# Designing a minibinder for lasso peptide biosynthesis B2 protein

Target, bacterial lasso peptide biosynthesis B2 protein: MTRTAAVWLRRLRGLTLREVRLLAEAQVVLLACQYERWRRPVGELLGRAEPEPERRAPSREDRRIAEAVAWAVTRAARYGVFRPQCLVRSMAIQRMLRRRGITASRINVGVRRRNGEFEAHAWIELDGVVIGDSRQHVQTFTRLPDLRLVEF

Starting binder: MEEEEEEERERIKRKLIEEYRDPNSPLVRELREFIAREFGPEVAEKFTDEDYESFGVAVALLLNYPSVSKKSLFKRAARKFLFFIAAILL

Computed backbone of the complex, before any changes:
């Protein structure tokens, strides 16, 4: 057994049944989102053309649910069957939130320049607040407002 | 296994570099128009050919090329499934 698998098994032993179910869902949703990434242009998947004129601010319960979802996706992405990149993780979080009626989330893409080269990053925000990623890390990127160019 | 995924990412990155290296290609022309529209024509003029290449590659790698291949994902999933079965229940 690899050291990574042994570490993962030890962490599972400290979990409630609800947490195990959430982790299993996250792993399945991550795989589904990775499959959709292979099939579809990113612009369609990100839904940049869907303005939400009447978005309800998330309740305290919605934020608690979002924290649990972000926790599960982050753990499944780090310790699960594969290591999805940030875009797929953001898509998985959004999908799990929408399944629970939480629709105020948005996936963003940003760029930064480091050592003369550009780097790109994707993250998800719930009502303008970053979830499932380091807020300090995300703040180093400049957000791109129009994603149509990335389909080229 | 992580090295195999890193090699595939580097291979894809090299292909993207070739696509974005030509400053007269339709891809780079569209990128120039995007930069000019979103950040201003002065920024678009100050970007060197290398800046456009690096920007286009970074965004395209993030948005259009997955971090794992279908073949690598299947191999990893099957291997980890067998380990989990052996270690947890069976």
């Amino acid at each position: 057994m690899t050291r990574t698998a042994a570490v993962w098994l030890r962490r599972l032993r400290g979990l409630t049944l609800r947490e195990v179910r959430l982790l299993a869902e996250a792993q399945v949703v991550l795989l589904a989102c990775q499959y959709e990434r292979w099939r579809r242009p990113v612009g369609e998947l990100l839904g940049r053309a869907e303005p939400e004129p009447e978005r309800r601010a998330p309740s305290r319960e919605d934020r608690r649910i979002a924290e649990a979802v972000a926790w599960a996706v982050t753990r499944a992405a780090r310790y699960g069957v594969f290591r999805p990149q940030c875009l797929v993780r953001s898509m998985a979080i959004q999908r799990m939130l929408r399944r629970r009626g939480i629709t105020a989330s948005r996936i963003n893409v940003g760029v930064r320049r480091r050592n003369g080269e550009f780097e790109a990053h994707a993250w998800i925000e719930l009502d303008g607040v970053v979830i499932g990623d380091s807020r300090q890390h995300v703040q180093t990127f400049t957000r791109l407002p129009d994603l149509r160019l990335v389909e080229f | 296994m992580e090295e195999e995924e890193e090699e595939e990412r580097e291979r894809i990155k090299r292909k993207l570099i070739e696509e974005y290296r030509d400053p007269n290609s339709p891809l780079v022309r569209e990128l120039r128009e995007f930069i000019a529209r979103e950040f201003g024509p002065e920024v678009a003029e100050k970007f060197t050919d290398e800046d456009y290449e690096s920007f286009g590659v970074a965004v395209a790698l993030l948005l259009n090329y997955p971090s794992v291949s279908k073949k690598s994902l299947f191999k990893r999933a099957a291997r980890k499934f067998l380990f989990f079965i052996a270690a947890i229940l069976l």

All structures and changes in binding here are computed predictions, not measurements.

## Around binder helix 2

Q: Trial 1 swaps F34W and F39Y in binder helix 2, and L63F in helix 4. Phe34 rests on target Asp146 and Leu149, and Phe39 on target Leu144. Leu63 touches target Val42, and its backbone hydrogen-bonds to target Arg37. What's the verdict?

A: Neutral: predicted binding is about unchanged, so the starting design remains the parent sequence. Trp34 and Tyr39 only graze the target, while Phe63 keeps the backbone bond and meets target Leu87. The extra bulk seems to add little packing.

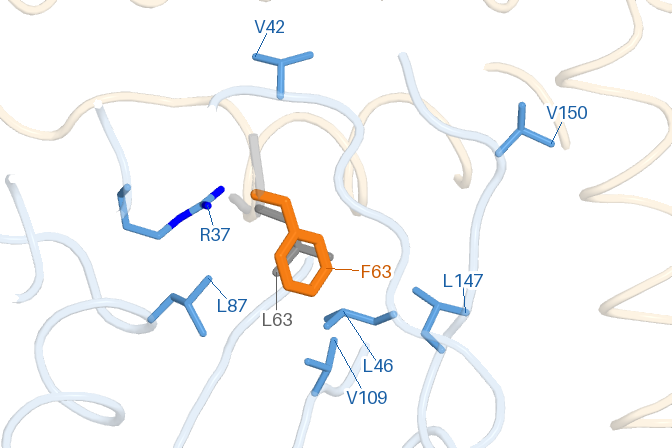
L63F near target Arg37, Val42 and Leu87, with the old side chain gray, the new one orange and target residues blue. Here and below, any dashes link polar atoms that lie close in one sampled model; some don't hold up in repeat predictions, and the text doesn't count them.

Q: Trial 2 makes F34Y alone, at the ring lying on target Asp146 and Leu149. Is it positive, negative or null for affinity?

A: Positive, the prediction says, and this becomes the parent sequence. Tyr34 hydrogen-bonds to the backbone of target Pro145 and sits against target Leu147. Its hydroxyl probably anchors the ring in a way phenylalanine cannot.

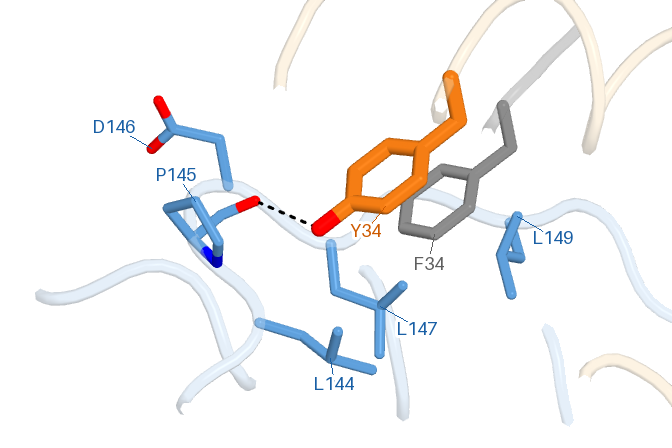
F34Y beside target Pro145, Asp146, Leu147 and Leu149.

## Helix 4 and the neighbouring helices

Q: Trial 3 pairs E30V in helix 2 with D51N in helix 4. Glu30 leans on target Val150, and Asp51 forms a salt bridge with target Arg113. Does binding get better or worse?

A: Far worse, by prediction, and both swaps are dropped. No reliable complex emerges. Uncharged asparagine cannot form the salt bridge, a plausible cause, though E30V may contribute.

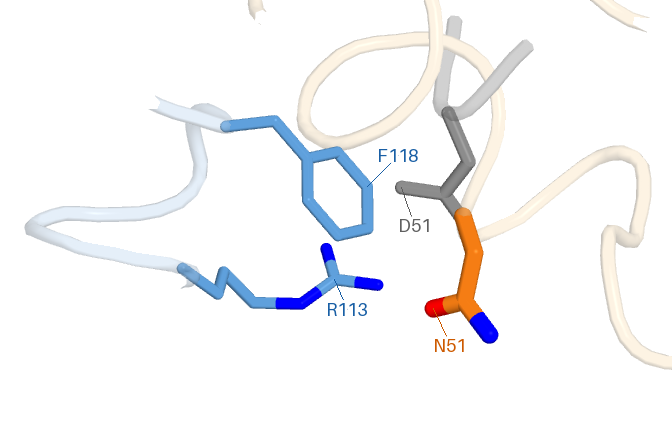
D51N overlaid on the parent's pose, with target Arg113 and Phe118.

Q: Trial 4 makes Y20E in helix 1, where Tyr20 just brushes target Glu151. Would it strengthen the grip?

A: No, the modelled grip is much weaker, with no dependable pose, and Tyr20 stays. So faint a contact hardly explains this. The new charge may repel target Glu151, or the ring may support the binder's own fold.

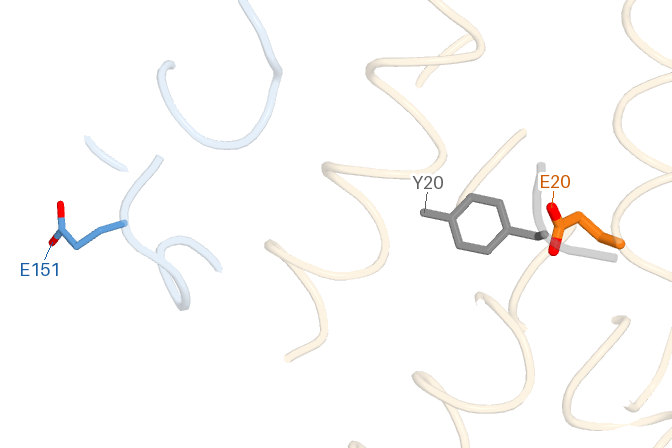
Y20E near target Glu151.

Q: Trial 5 combines N64I in helix 4 with F84L in helix 5. Asn64 touches target Phe152, and Phe84 lies against target Trp8 and Leu23. What's the verdict?

A: Strongly unfavourable for predicted binding, so neither is kept. The binder's placement becomes uncertain. Position 64 may need a polar side chain near the target's chain end, but the swaps are not separated here.

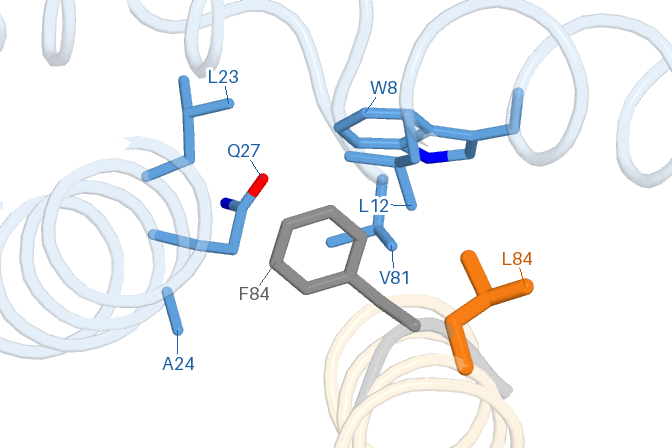
F84L among target Trp8, Leu12 and Leu23.

Q: Trial 6 makes E30Q and E38L in helix 2, and L62V in helix 4. Glu30 touches target Val150, and Glu38 touches target Pro145, near the like-charged Asp146. Leu62 nestles against target Val109, Ala120, His121 and Ala122. How do you rate it for affinity?

A: Null, as computed, and the parent sequence stands. Gln30 adds a hydrogen bond to the backbone of target Glu151, and Leu38 still meets Pro145. The shorter Val62 holds target Ala120 and picks up Cys86 and a backbone bond to Arg37, but loses its other partners. Gains and losses may cancel.

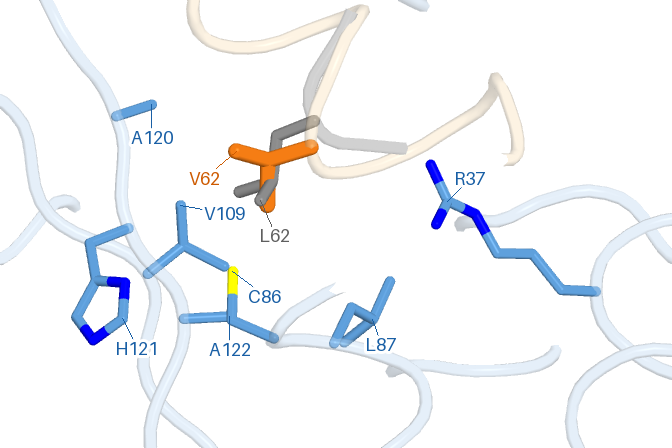
L62V with target Arg37, Cys86, Val109 and Ala120.

Q: Trial 7 makes L27A and E38S in helix 2, plus F84L. Leu27 skims target Val150 and Glu151, Glu38 rests on target Pro145, and Phe84 on target Trp8 and Leu23. Better or worse?

A: Most likely neither, going by the prediction, so nothing carries forward. Ser38 still touches target Pro145, while Ala27 and Leu84 make no lasting target contact. Phe84 looks dispensable, which points toward N64I in trial 5.

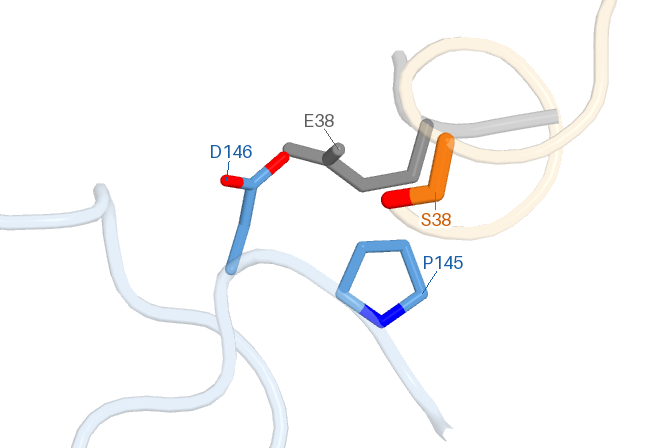
E38S beside target Pro145 and Asp146.

Q: Trial 8 pairs E38N with F55W in helix 4. Glu38 touches target Pro145, and Phe55 fits against target Val111, Phe118 and Leu144. Would the grip tighten?

A: No, it is predicted to weaken sharply, and the pair is discarded. No trustworthy pose is found. Since position 38 accepts leucine and serine, the likelier cause is tryptophan crowding this hydrophobic patch.

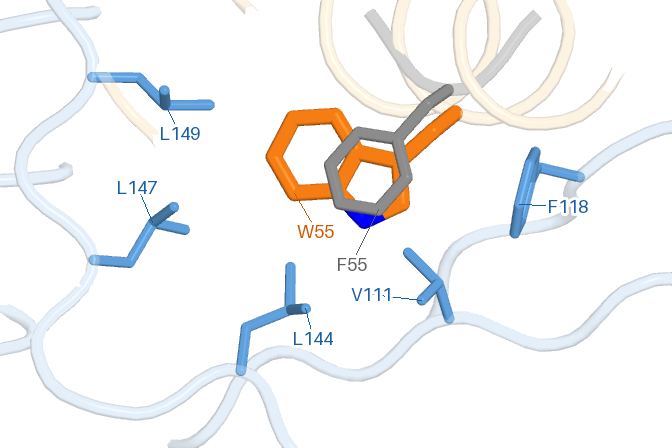
F55W overlaid on the parent's pose, with target Val111, Phe118 and Leu144.

## Around the loop between helices 4 and 5

Q: Trial 9 makes R37H in helix 2, Y65L in the loop and K80E in helix 5. Binder Arg37 grazes target Asp146, Tyr65 grazes target Gln85, and Lys80 rests on target Val81. What's the verdict?

A: Unfavourable, with weaker predicted binding, and the parent sequence stays. His37 has no stable target contact, Leu65 brushes target Arg37 and Gln85, and Glu80 still meets Val81. These small shifts do not explain the drop.

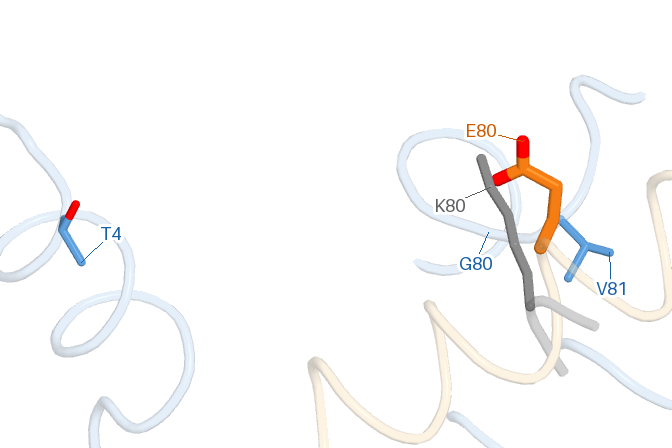
K80E near target Thr4, Gly80 and Val81.

Q: Trial 10 makes L63V, Y65L and, in helix 5, K70V. Leu63 touches target Leu46 and bonds through its backbone to target Arg37. Tyr65 skims target Gln85, and Lys70 lies on target Trp38. Positive, negative or null?

A: Negative for modelled affinity, so none is kept. Val63 retains the backbone bond and meets target Val42. Leu65 reaches target Trp38, while Val70 loses it. Y65L appears here and in trial 9, making it a suspect, though it is never tested alone.

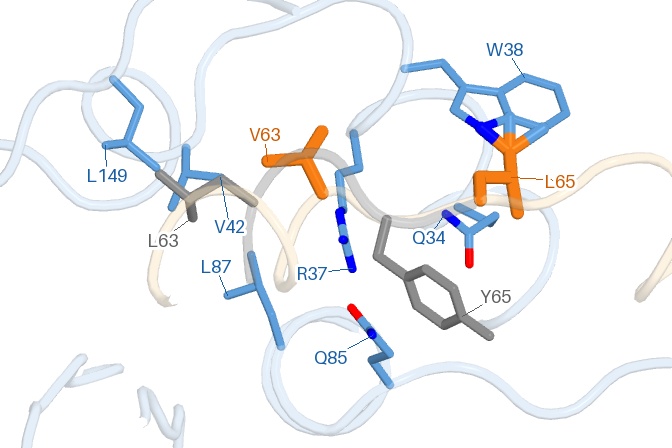
L63V and Y65L with target Arg37, Trp38, Val42 and Gln85.

Q: Trial 11 combines F47I, in the loop before helix 4, with A58I and L63F. Phe47 touches target Phe118, Ala58 touches target Phe118 and Glu119, and Leu63 meets target Arg37 and Leu46. Does binding improve or worsen?

A: It worsens greatly in the prediction, and all are dropped. The complex cannot be placed reliably. L63F is tolerated in trial 1, so suspicion falls on losing ring 47 or crowding position 58, both against target Phe118.

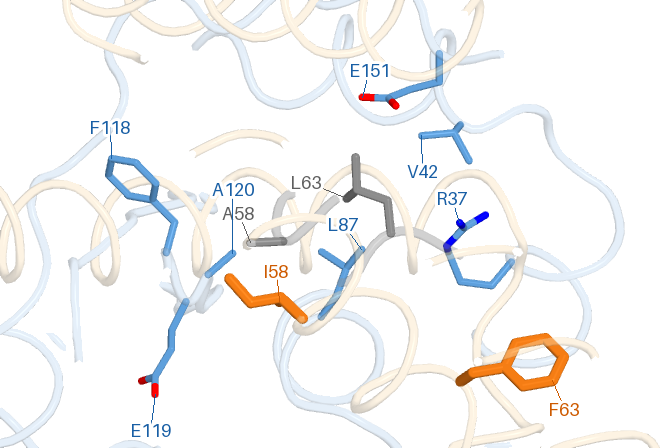
L63F and A58I overlaid on the parent's pose, with target Arg37, Val42, Phe118 and Glu119.

Q: Trial 12 pairs E19K in helix 1 with S67G in the loop. Glu19 lightly touches target Phe152, and Ser67 target Gln34 and Arg83. Would this strengthen the grip?

A: Yes, predicted binding strengthens, giving a new parent sequence. Lys19 has no regular target partner, and Gly67 only brushes target Gln85. However, binder Pro66 gains a backbone hydrogen bond to target Gln34, and binder Val68 now packs there too. Glycine's flexibility may let the loop settle, although E19K could share the credit.

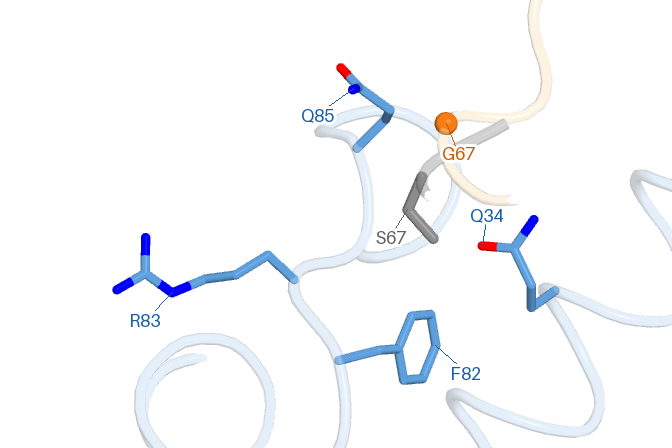
S67G near target Gln34, Arg83 and Gln85.

Q: Trial 13 makes F55L, V68I and K70P. Phe55 contacts target Val111, Phe118 and Leu144. Val68, in the loop, touches target Gln34 and Phe82 and bonds through its backbone to target Trp38, on which Lys70 rests. What's the verdict?

A: Favourable: computed binding improves, and all three enter the parent sequence. Leu55 keeps target Val111 and Phe118, while binder Tyr34 takes up target Leu144. Ile68 and Pro70 preserve their predecessors' contacts. Isoleucine may fill its space better and proline may steady the start of helix 5, but no swap is isolated.

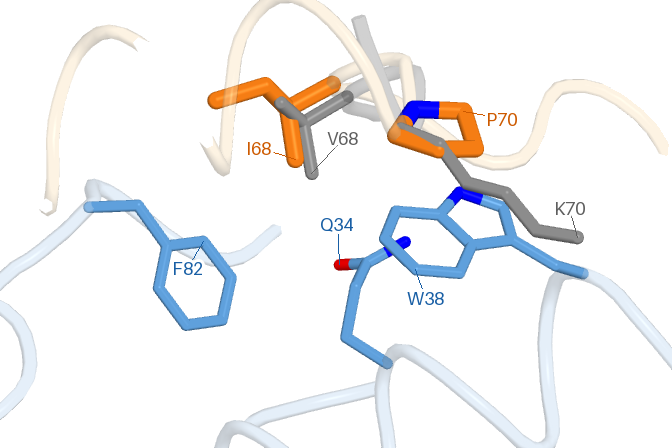
V68I and K70P with target Gln34, Trp38 and Phe82.

Q: Trial 14 pairs Y65W with F84L. Tyr65's backbone now bonds to target Arg37, and Phe84 has no persistent target contact. How do you rate it?

A: Null for predicted affinity, so the parent sequence stands. Trp65 keeps the bond and adds packing on target Gln85, but binder Asn64 loses its hydrogen bond to the backbone of target Phe152, perhaps offsetting that. Leu84 stays clear.

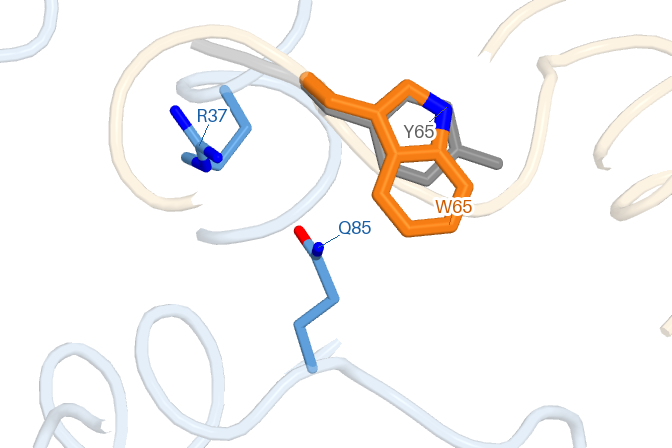
Y65W beside target Arg37 and Gln85.

Q: Trial 15 makes T48S in the loop before helix 4, N64Q, and A78K in helix 5. Only Asn64 engages the target steadily, bonding to the backbone of its Phe152. Better or worse?

A: Neither, in the prediction, and none is adopted. Gln64 keeps the bond, presumably because it too has an amide. Ser48 and Lys78 make no lasting target contact.

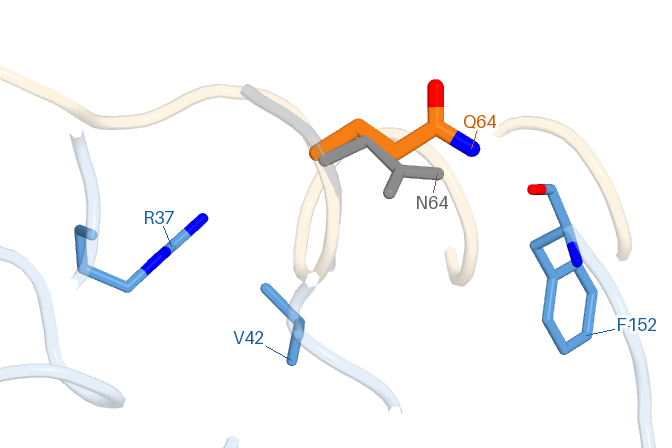
N64Q near target Arg37, Val42 and Phe152.

Q: Trial 16 makes just N64Q and A78K, with Asn64 again bonded to target Phe152 and Ala78 disengaged. Would the grip strengthen?

A: No, modelled binding stays roughly level, and the parent sequence is retained. Gln64 preserves the bond and Lys78 finds no steady partner, suggesting that T48S masks nothing in trial 15.

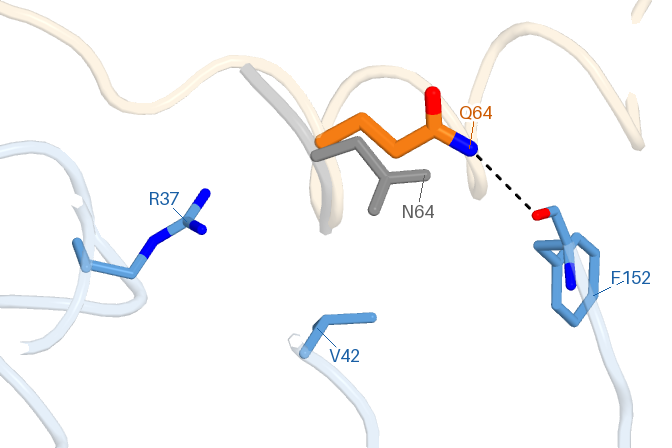
N64Q with target Arg37, Val42 and Phe152.

## What the target wants

The best design comes from trial 13 and carries E19K, F34Y, F55L, S67G, V68I and K70P. It is predicted to bind far better than the start, with a confidently modelled interface.

Final binder: MEEEEEEERERIKRKLIEKYRDPNSPLVRELREYIAREFGPEVAEKFTDEDYESLGVAVALLLNYPGISPKSLFKRAARKFLFFIAAILL

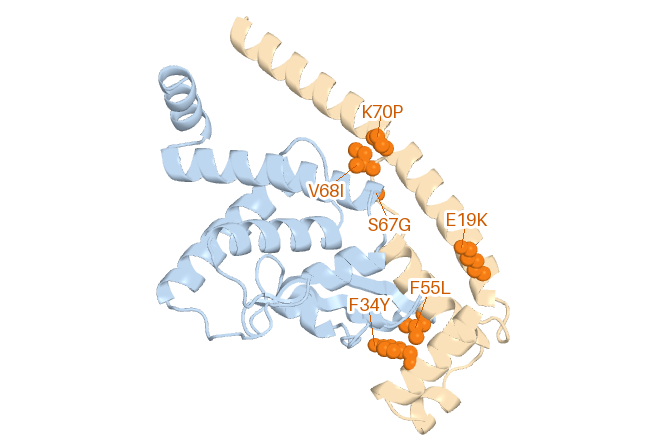
The final complex, with the target pale blue, the binder pale orange and side chains that differ from the start as orange spheres.

The predictions favour tyrosine at binder position 34, bonded to the backbone of target Pro145, the only gain traced to a single swap. Around target Phe118, they favour binder Phe47, a medium-sized hydrophobe at 55 and a small residue at 58, with Asp51 pairing with target Arg113. Hydrophobic binder residues 62 and 63 pack nearby while their backbones hold target Arg37, and an amide at 64 suits the backbone of target Phe152. Binder Gly67, Ile68 and Pro70 appear to suit the surface around target Gln34, Trp38 and Phe82, and position 65 fares best when aromatic.

The predictions argue most directly against glutamate at binder position 20. With less certainty, since these swaps come in groups, they also discourage extra bulk at 55 or 58, losing ring 47 or the charge at 51, isoleucine at 64 and leucine at 65.